# Fitting a nanobody to a nucleotidyl transferase domain

How can one binder cover exposed aromatic and aliphatic side chains while also accommodating the charged groups beside them? That is the problem at this site on a polymerase nucleotidyl transferase domain-containing protein from a Flavobacteriales bacterium, where helices, strands and loops meet. Nothing here is measured at the bench: the structures are computed, and every effect is judged from the predicted interface.

Target sequence: MIQIESYRTGIMQLCDKNKVIKKLYFFGSVLTPRFDAMSSDIDVLIETEDMIPEEKGENLIALWDGLEKLFNRKVDLLTENSLRNPFLKKEIEQTRKLIYDGQSKQVFI

Starting nanobody: QVQLVESGGGLVQAGGSLRLSCAASGFTRPIFYMYWYRQAPGKEREWVAAIRGRDGSTEYADSVKGRFTISRDNAKNTVYLQMNSLKPEDTAVYYCYVIQLIEYWGQGTQVTVSA

A model of the two together, with the target as the first chain:
Amino acid sequence: MIQIESYRTGIMQLCDKNKVIKKLYFFGSVLTPRFDAMSSDIDVLIETEDMIPEEKGENLIALWDGLEKLFNRKVDLLTENSLRNPFLKKEIEQTRKLIYDGQSKQVFI
Amino acid sequence: QVQLVESGGGLVQAGGSLRLSCAASGFTRPIFYMYWYRQAPGKEREWVAAIRGRDGSTEYADSVKGRFTISRDNAKNTVYLQMNSLKPEDTAVYYCYVIQLIEYWGQGTQVTVSA
Repeated sequence: MIQIESYRTGIMQLCDKNKVIKKLYFFGSVLTPRFDAMSSDIDVLIETEDMIPEEKGENLIALWDGLEKLFNRKVDLLTENSLRNPFLKKEIEQTRKLIYDGQSKQVFI
Repeated sequence: QVQLVESGGGLVQAGGSLRLSCAASGFTRPIFYMYWYRQAPGKEREWVAAIRGRDGSTEYADSVKGRFTISRDNAKNTVYLQMNSLKPEDTAVYYCYVIQLIEYWGQGTQVTVSA
């Protein structure tokens, strides 16, 4: 299980700079005992603010790079469009945890 | 630039088989999930199958379980849909779909299953 609390400051600094983020969640194995800290990728879901597609894409790439640097591992960065897959949606809904709220500028846990 | 190109559609009799291919090009970052969707006339697009790029795990819609198999050639960045025991209800345009930071759709390939 990843020790998310040790990343609080890094998450705050990264997310506060990135205006695309409405909400950021972890989901899947990163929140479970089966997570392998040596080899497991981190699954991240983000709800995005409205922006023109070019600006949204630039912000998402910067966020993706920042998350991989922060956690020193591969990150699967998904948006709410991923909820179109009913089996992925089920996993997300059953396991997701809010990590950052862009409106309140808060990191949770 | 990103392209998804489907092929392998056609006309087949009920009980027959088809294999669809989707070649993905222009992606500079790993593809997390590759999907097949389908759309019958007058209906919404519906999910059919998914494969996760990270570990190759697969999921299927109930209507195709046991009959369809999704697979991926990692070296070629190509995903396949093997469709067996085809039914007239499987008649649709089949779309390759990739989501990464934004969503990408292929042009679609027609599958027609005659009774």

Numbering runs sequentially along each chain and follows no antibody scheme. Each mutant is built on and compared with the baseline, the best design up to that point.

## The Trp64 face and its surroundings

Phe32His in CDR1, together with Glu103Asp in CDR3, is predicted to be harmful. In the baseline, Phe32 lies against the target's Trp64, Asp76, Leu77 and Leu78, and Glu103 forms a salt bridge with target Arg84. The mutant cannot be placed reliably. Histidine may be too polar for this patch, or aspartate too short for the bridge.

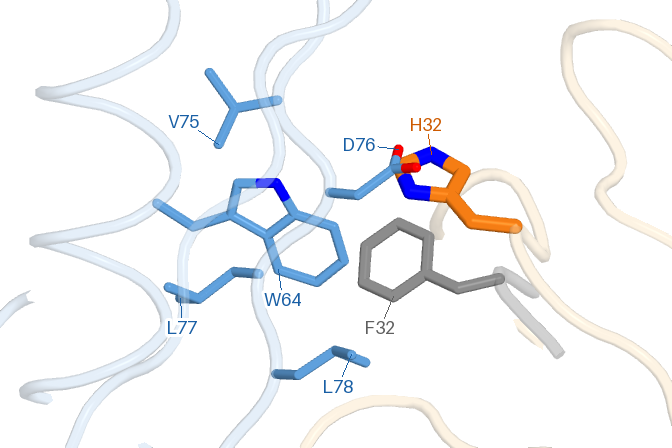
Phe32His near target Trp64, Asp76, Leu77 and Leu78, with the old side chain gray, the new one orange and target residues blue. Each close-up shows one of several predicted models, with close polar atoms joined by dashes; some don't hold up in repeat predictions, and the text doesn't count them.

The pair Phe32Ile and Gln100Ser is predicted to be helpful. Ile32 keeps the phenylalanine's partners, so an aromatic ring appears unnecessary there. In CDR3, Ser100 gives up the glutamine's contact with target Trp64 and finds no lasting replacement. Binder Arg52 gains a salt bridge to target Asp76, while binder Leu101 leaves target Leu77. Neither swap can be credited alone, and both enter the baseline.

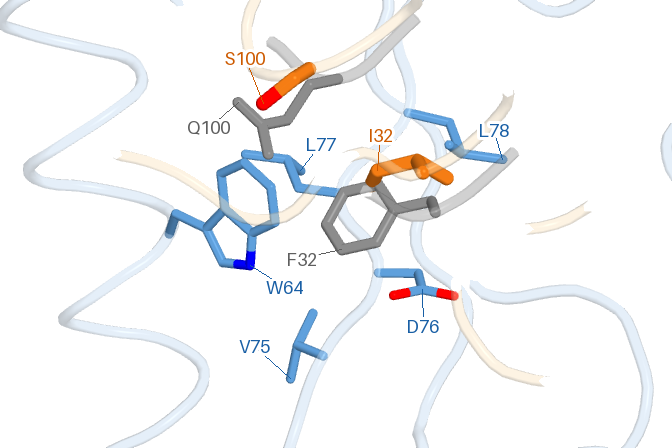
Phe32Ile and Gln100Ser, shown with target Trp64, Asp76, Leu77 and Leu78.

Combining Arg54Tyr in CDR2 with Ile99Leu in CDR3 is predicted to be very harmful. Baseline Arg54 makes salt bridges to the target's Asp41, Asp43 and Asp76, and Ile99 rests on target Ser82. No dependable binding mode emerges for the mutant. Losing a positive charge beside clustered carboxylates seems the likelier cause, though the leucine may contribute.

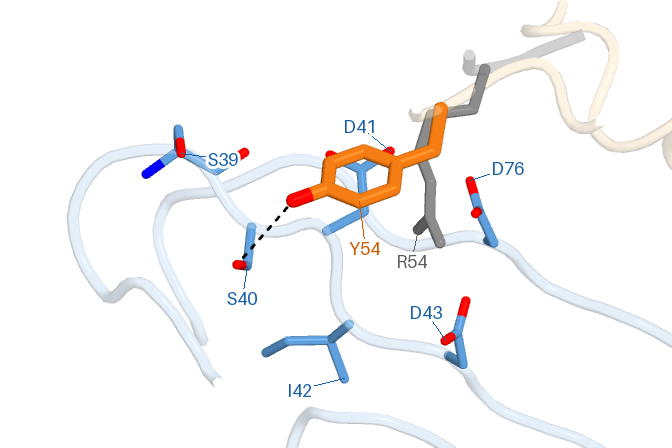
Arg54Tyr beside target Asp41, Ile42, Asp43 and Asp76.

Ile32His with Glu103Asp is predicted to be strongly harmful. These swaps replace the isoleucine on the target's Trp64 and Leu78 patch and shorten the glutamate that reaches target Asn81 and Arg84. The pose is again uncertain. Since the same histidine and aspartate appear together once more, their effects remain entangled.

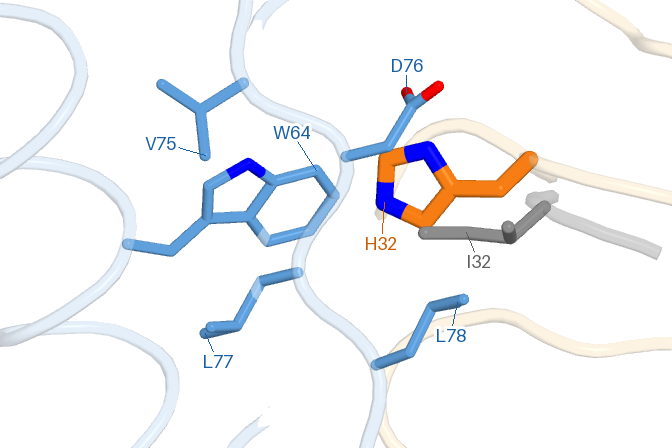
Ile32His with target Trp64, Asp76, Leu77 and Leu78.

On its own, Ile32Asp is predicted to be very harmful. The model no longer settles on an arrangement of the chains. A carboxylate in the isoleucine's place would be costly to bury against the target's Trp64, Leu77 and Leu78, and could repel its Asp76. A need for a nonpolar side chain would fit phenylalanine, isoleucine, histidine and aspartate alike.

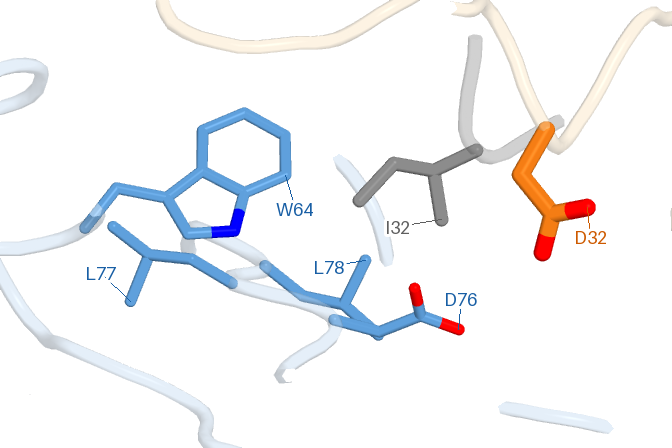
Ile32Asp laid onto the baseline pose, beside target Trp64, Asp76, Leu77 and Leu78.

## CDR1 and CDR2 along the helices and aspartates

Tyr33Ala, a single swap in CDR1, is predicted to be severely harmful. The baseline tyrosine leans on target Leu88, whereas the alanine mutant has no trustworthy pose. A methyl group presumably cannot fill the space the ring occupies. The tyrosine may also support the binder's own loop.

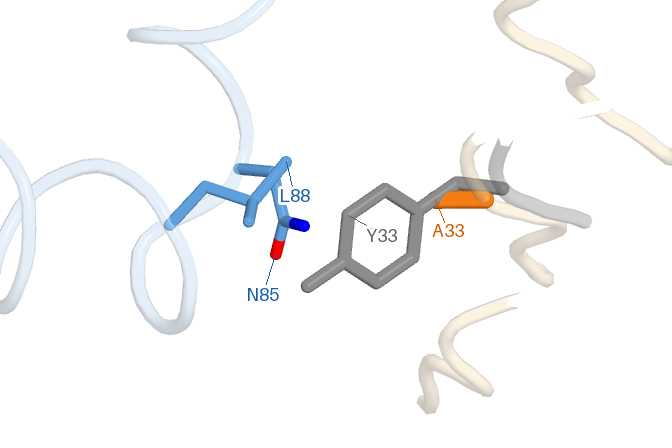
Tyr33Ala near target Asn85 and Leu88.

Arg29Ile in CDR1 plus Ile102Lys in CDR3 is predicted to be harmful. Baseline Arg29 both lies against target Trp64 and pairs with target Asp65, while Ile102 only grazes target Leu60. The mutant's placement is unresolved. Isoleucine cannot supply the salt bridge, and lysine brings charge near a nonpolar residue, so either could be responsible.

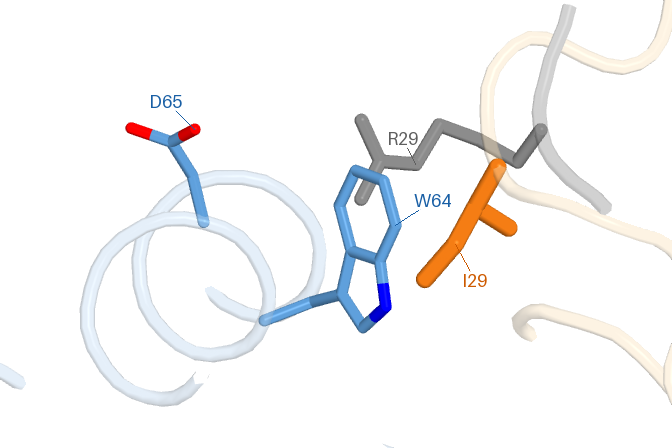
Arg29Ile next to target Trp64 and Asp65.

Swapping in Arg29Asn and Arg54Phe together is predicted to be very harmful. The binder loses the charge that faces target Asp65 and the one that faces Asp41, Asp43 and Asp76, and no convincing complex is modelled. Neither an amide nor a phenyl ring can form a salt bridge, which plausibly explains the result without showing which arginine matters more.

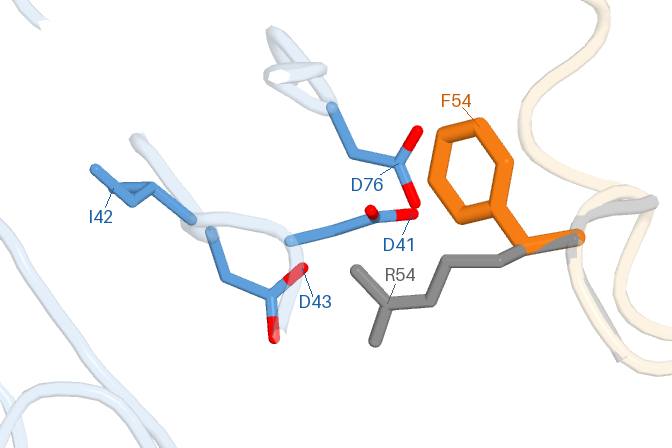
Arg54Phe laid onto the baseline pose, with target Asp41, Ile42, Asp43 and Asp76.

For Arg52Ile in CDR2 with Ile99Tyr, the predicted effect is strongly harmful. In the baseline, Arg52 pairs with the target's Asp43 and Asp76, and Ile99 sits against its Ser82. The mutant's contacts cannot be read with confidence. Removing the charge could leave the aspartates less well compensated, and the larger ring could crowd CDR3.

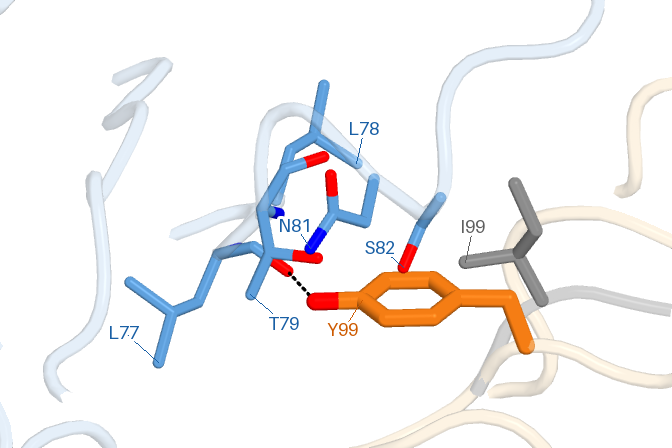
Ile99Tyr among target Leu77, Leu78, Thr79, Asn81 and Ser82.

The CDR1 mutant carrying Pro30Phe and Tyr33Thr is predicted to be harmful. Baseline Pro30 touches target Trp64 and Tyr33 touches target Leu88, but the mutant's position is doubtful. Threonine, like alanine, probably falls short of the tyrosine's reach, and replacing proline may loosen the loop. The contacts do not explain why this setback is smaller than with alanine alone.

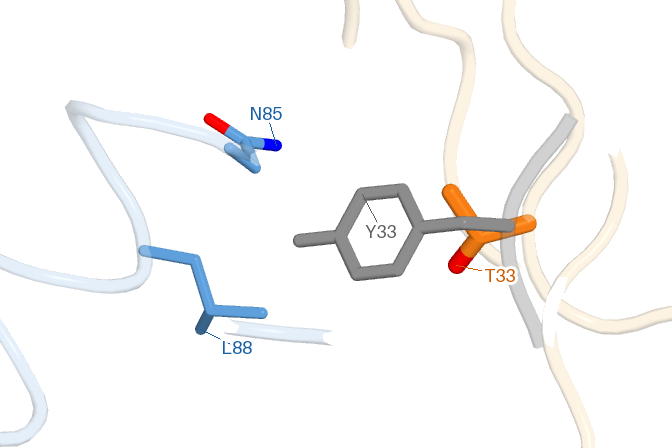
Tyr33Thr laid onto the baseline pose, near target Asn85 and Leu88.

Within CDR2, Arg54Met and Glu59Asp are jointly predicted to be very harmful. Methionine keeps much of the arginine's length but offers no charge to the target's aspartates. Aspartate shortens a side chain that rests on target Phe87. With no credible pose to inspect, the lost charge is a reasonable but unproven explanation.

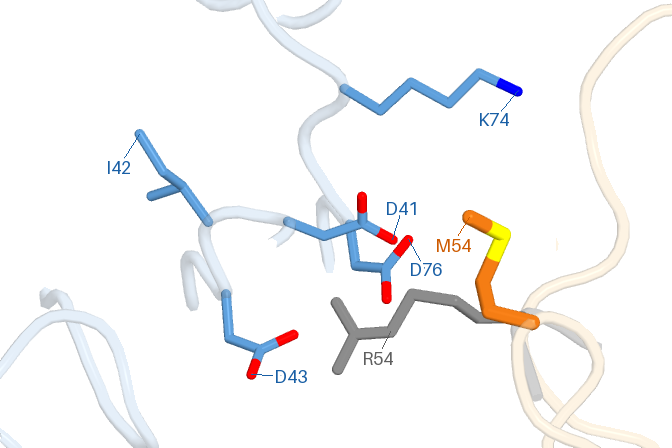
Arg54Met beside target Asp41, Asp43, Lys74 and Asp76.

Arg52Asn paired with Arg54Asn is predicted to be severely harmful. Both baseline arginines engage the target's Asp43 and Asp76, and Arg54 also reaches Asp41. The mutant finds no well-defined fit. Asparagine can donate hydrogen bonds, but it is short and neutral, so polarity alone appears insufficient for this acidic cluster.

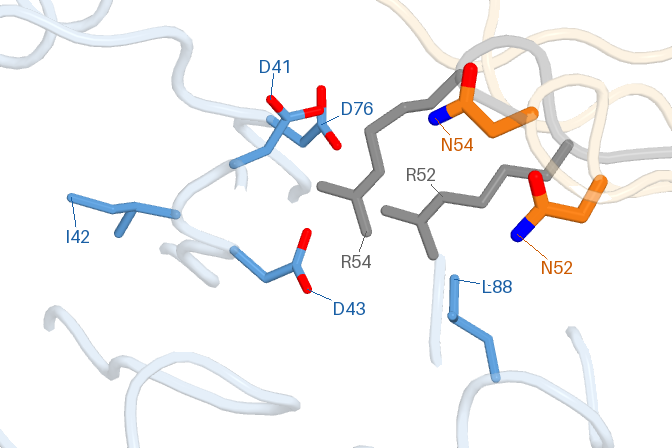
Arg52Asn and Arg54Asn with target Asp41, Asp43, Asp76 and Leu88.

## The stretch from Thr79 to Leu88

Tyr35Phe in CDR1, combined with Ile99Gly, is predicted to be very helpful. Phe35 keeps the tyrosine's contact with target Asn85 and adds Leu88. Gly99 only brushes the target's Asn81 and Ser82, where isoleucine packed on Ser82. Nearby, binder Tyr33 gains target Phe87, while framework Tyr37 hydrogen-bonds to target Asn85 and framework Trp47 settles against it. Removing a hydroxyl and a branched side chain may let the surfaces nest more closely, though their separate contributions are unknown. Both swaps are carried forward.

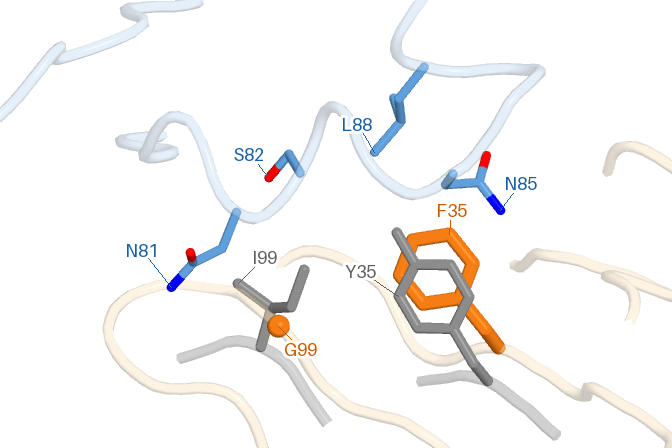
Tyr35Phe and Ile99Gly with target Asn81, Ser82, Asn85 and Leu88.

By itself, Ser100Asn is predicted to be helpful. In the current baseline, Ser100 already has a backbone hydrogen bond to target Thr79. Asn100 retains it, adds a backbone-to-backbone bond with Thr79 and lies against target Leu78. The backbones of binder Gly99 and Leu101 now bond to target Asn81, and binder Ala50 meets target Phe87. Asparagine seems to help align CDR3 with the target's strand, and it joins the baseline.

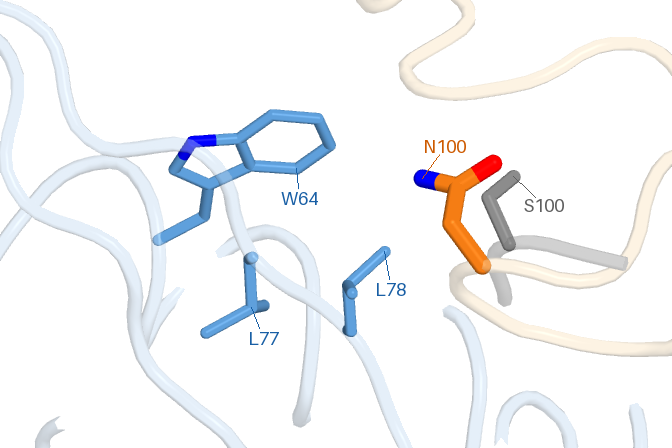
Ser100Asn near target Trp64, Leu77 and Leu78.

Glu59Met is predicted to be harmful. Methionine touches target Phe87 just as glutamate does, but the binder's Tyr33 and Ala50 both lose their contacts with that ring. A more hydrophobic side chain might seem a natural partner for phenylalanine, yet here it apparently disturbs the packing its neighbors provide.

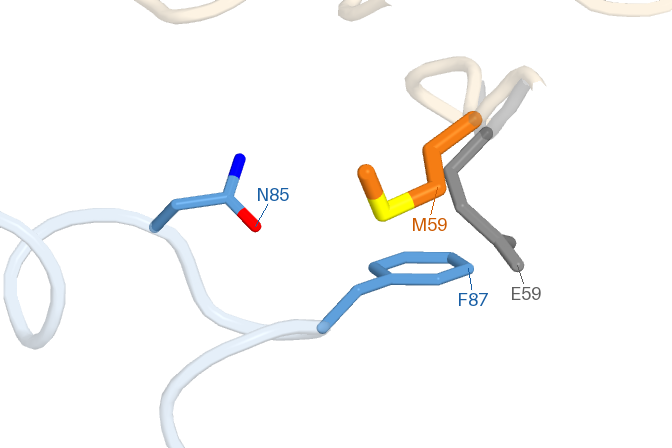
Glu59Met beside target Asn85 and Phe87.

The Gly99Arg mutant is predicted to be strongly harmful. Arginine trades the glycine's backbone hydrogen bond to target Asn81 for packing on that residue and a hydrogen bond to Thr79. Farther away, binder Pro30 separates from target Trp64, Tyr33 from Leu78, and Ala50 from Phe87. The long side chain probably props the surfaces apart, consistent with the poorer designs that carry isoleucine, leucine or tyrosine here.

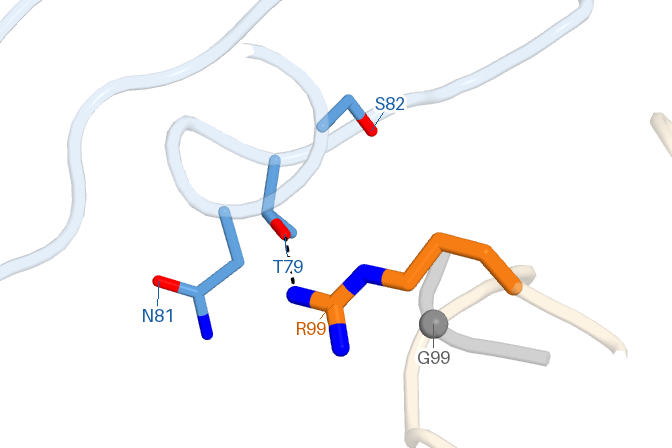
Gly99Arg with target Thr79, Asn81 and Ser82.

## The whole interface

The best design overall carries Phe32Ile, Tyr35Phe, Ile99Gly and Gln100Asn, the last reached by way of serine. Its interface is modelled with confidence and is predicted to be much better than that of the starting nanobody.

Final nanobody: QVQLVESGGGLVQAGGSLRLSCAASGFTRPIIYMFWYRQAPGKEREWVAAIRGRDGSTEYADSVKGRFTISRDNAKNTVYLQMNSLKPEDTAVYYCYVGNLIEYWGQGTQVTVSA

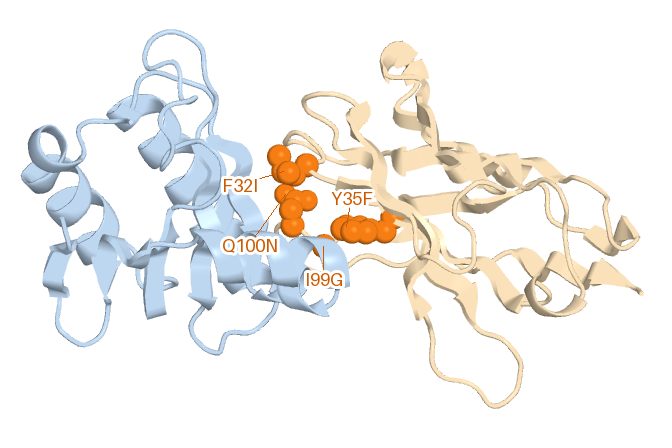
The whole final complex, with the target pale blue, the binder pale orange and side chains that differ from the start as orange spheres.

The predictions favor nonpolar cover for the target's Trp64 and Leu78, supplied by binder Ile32, with Pro30 and Leu101 also on the tryptophan. Around target Asn85, Phe87 and Leu88, they favor aromatic side chains: Tyr33, Phe35 and framework Trp47. Glutamate is preferred to methionine at binder position 59.

They also favor keeping binder Arg52 and Arg54 opposite the cluster of Asp41, Asp43 and Asp76, although neither is ever swapped alone. With the same caveat, they support retaining Glu103 opposite target Arg84, and Arg29, which pairs with target Glu68 in the final model. In CDR3, they favor Gly99 and Asn100, which appear to let the backbone hydrogen-bond along target Thr79 and Asn81.

The changes the predictions argue against are an acidic or otherwise polar residue at binder position 32, a small one at 33, neutral replacements for the CDR2 arginines, and bulk at 99, even when that bulk makes a new contact of its own.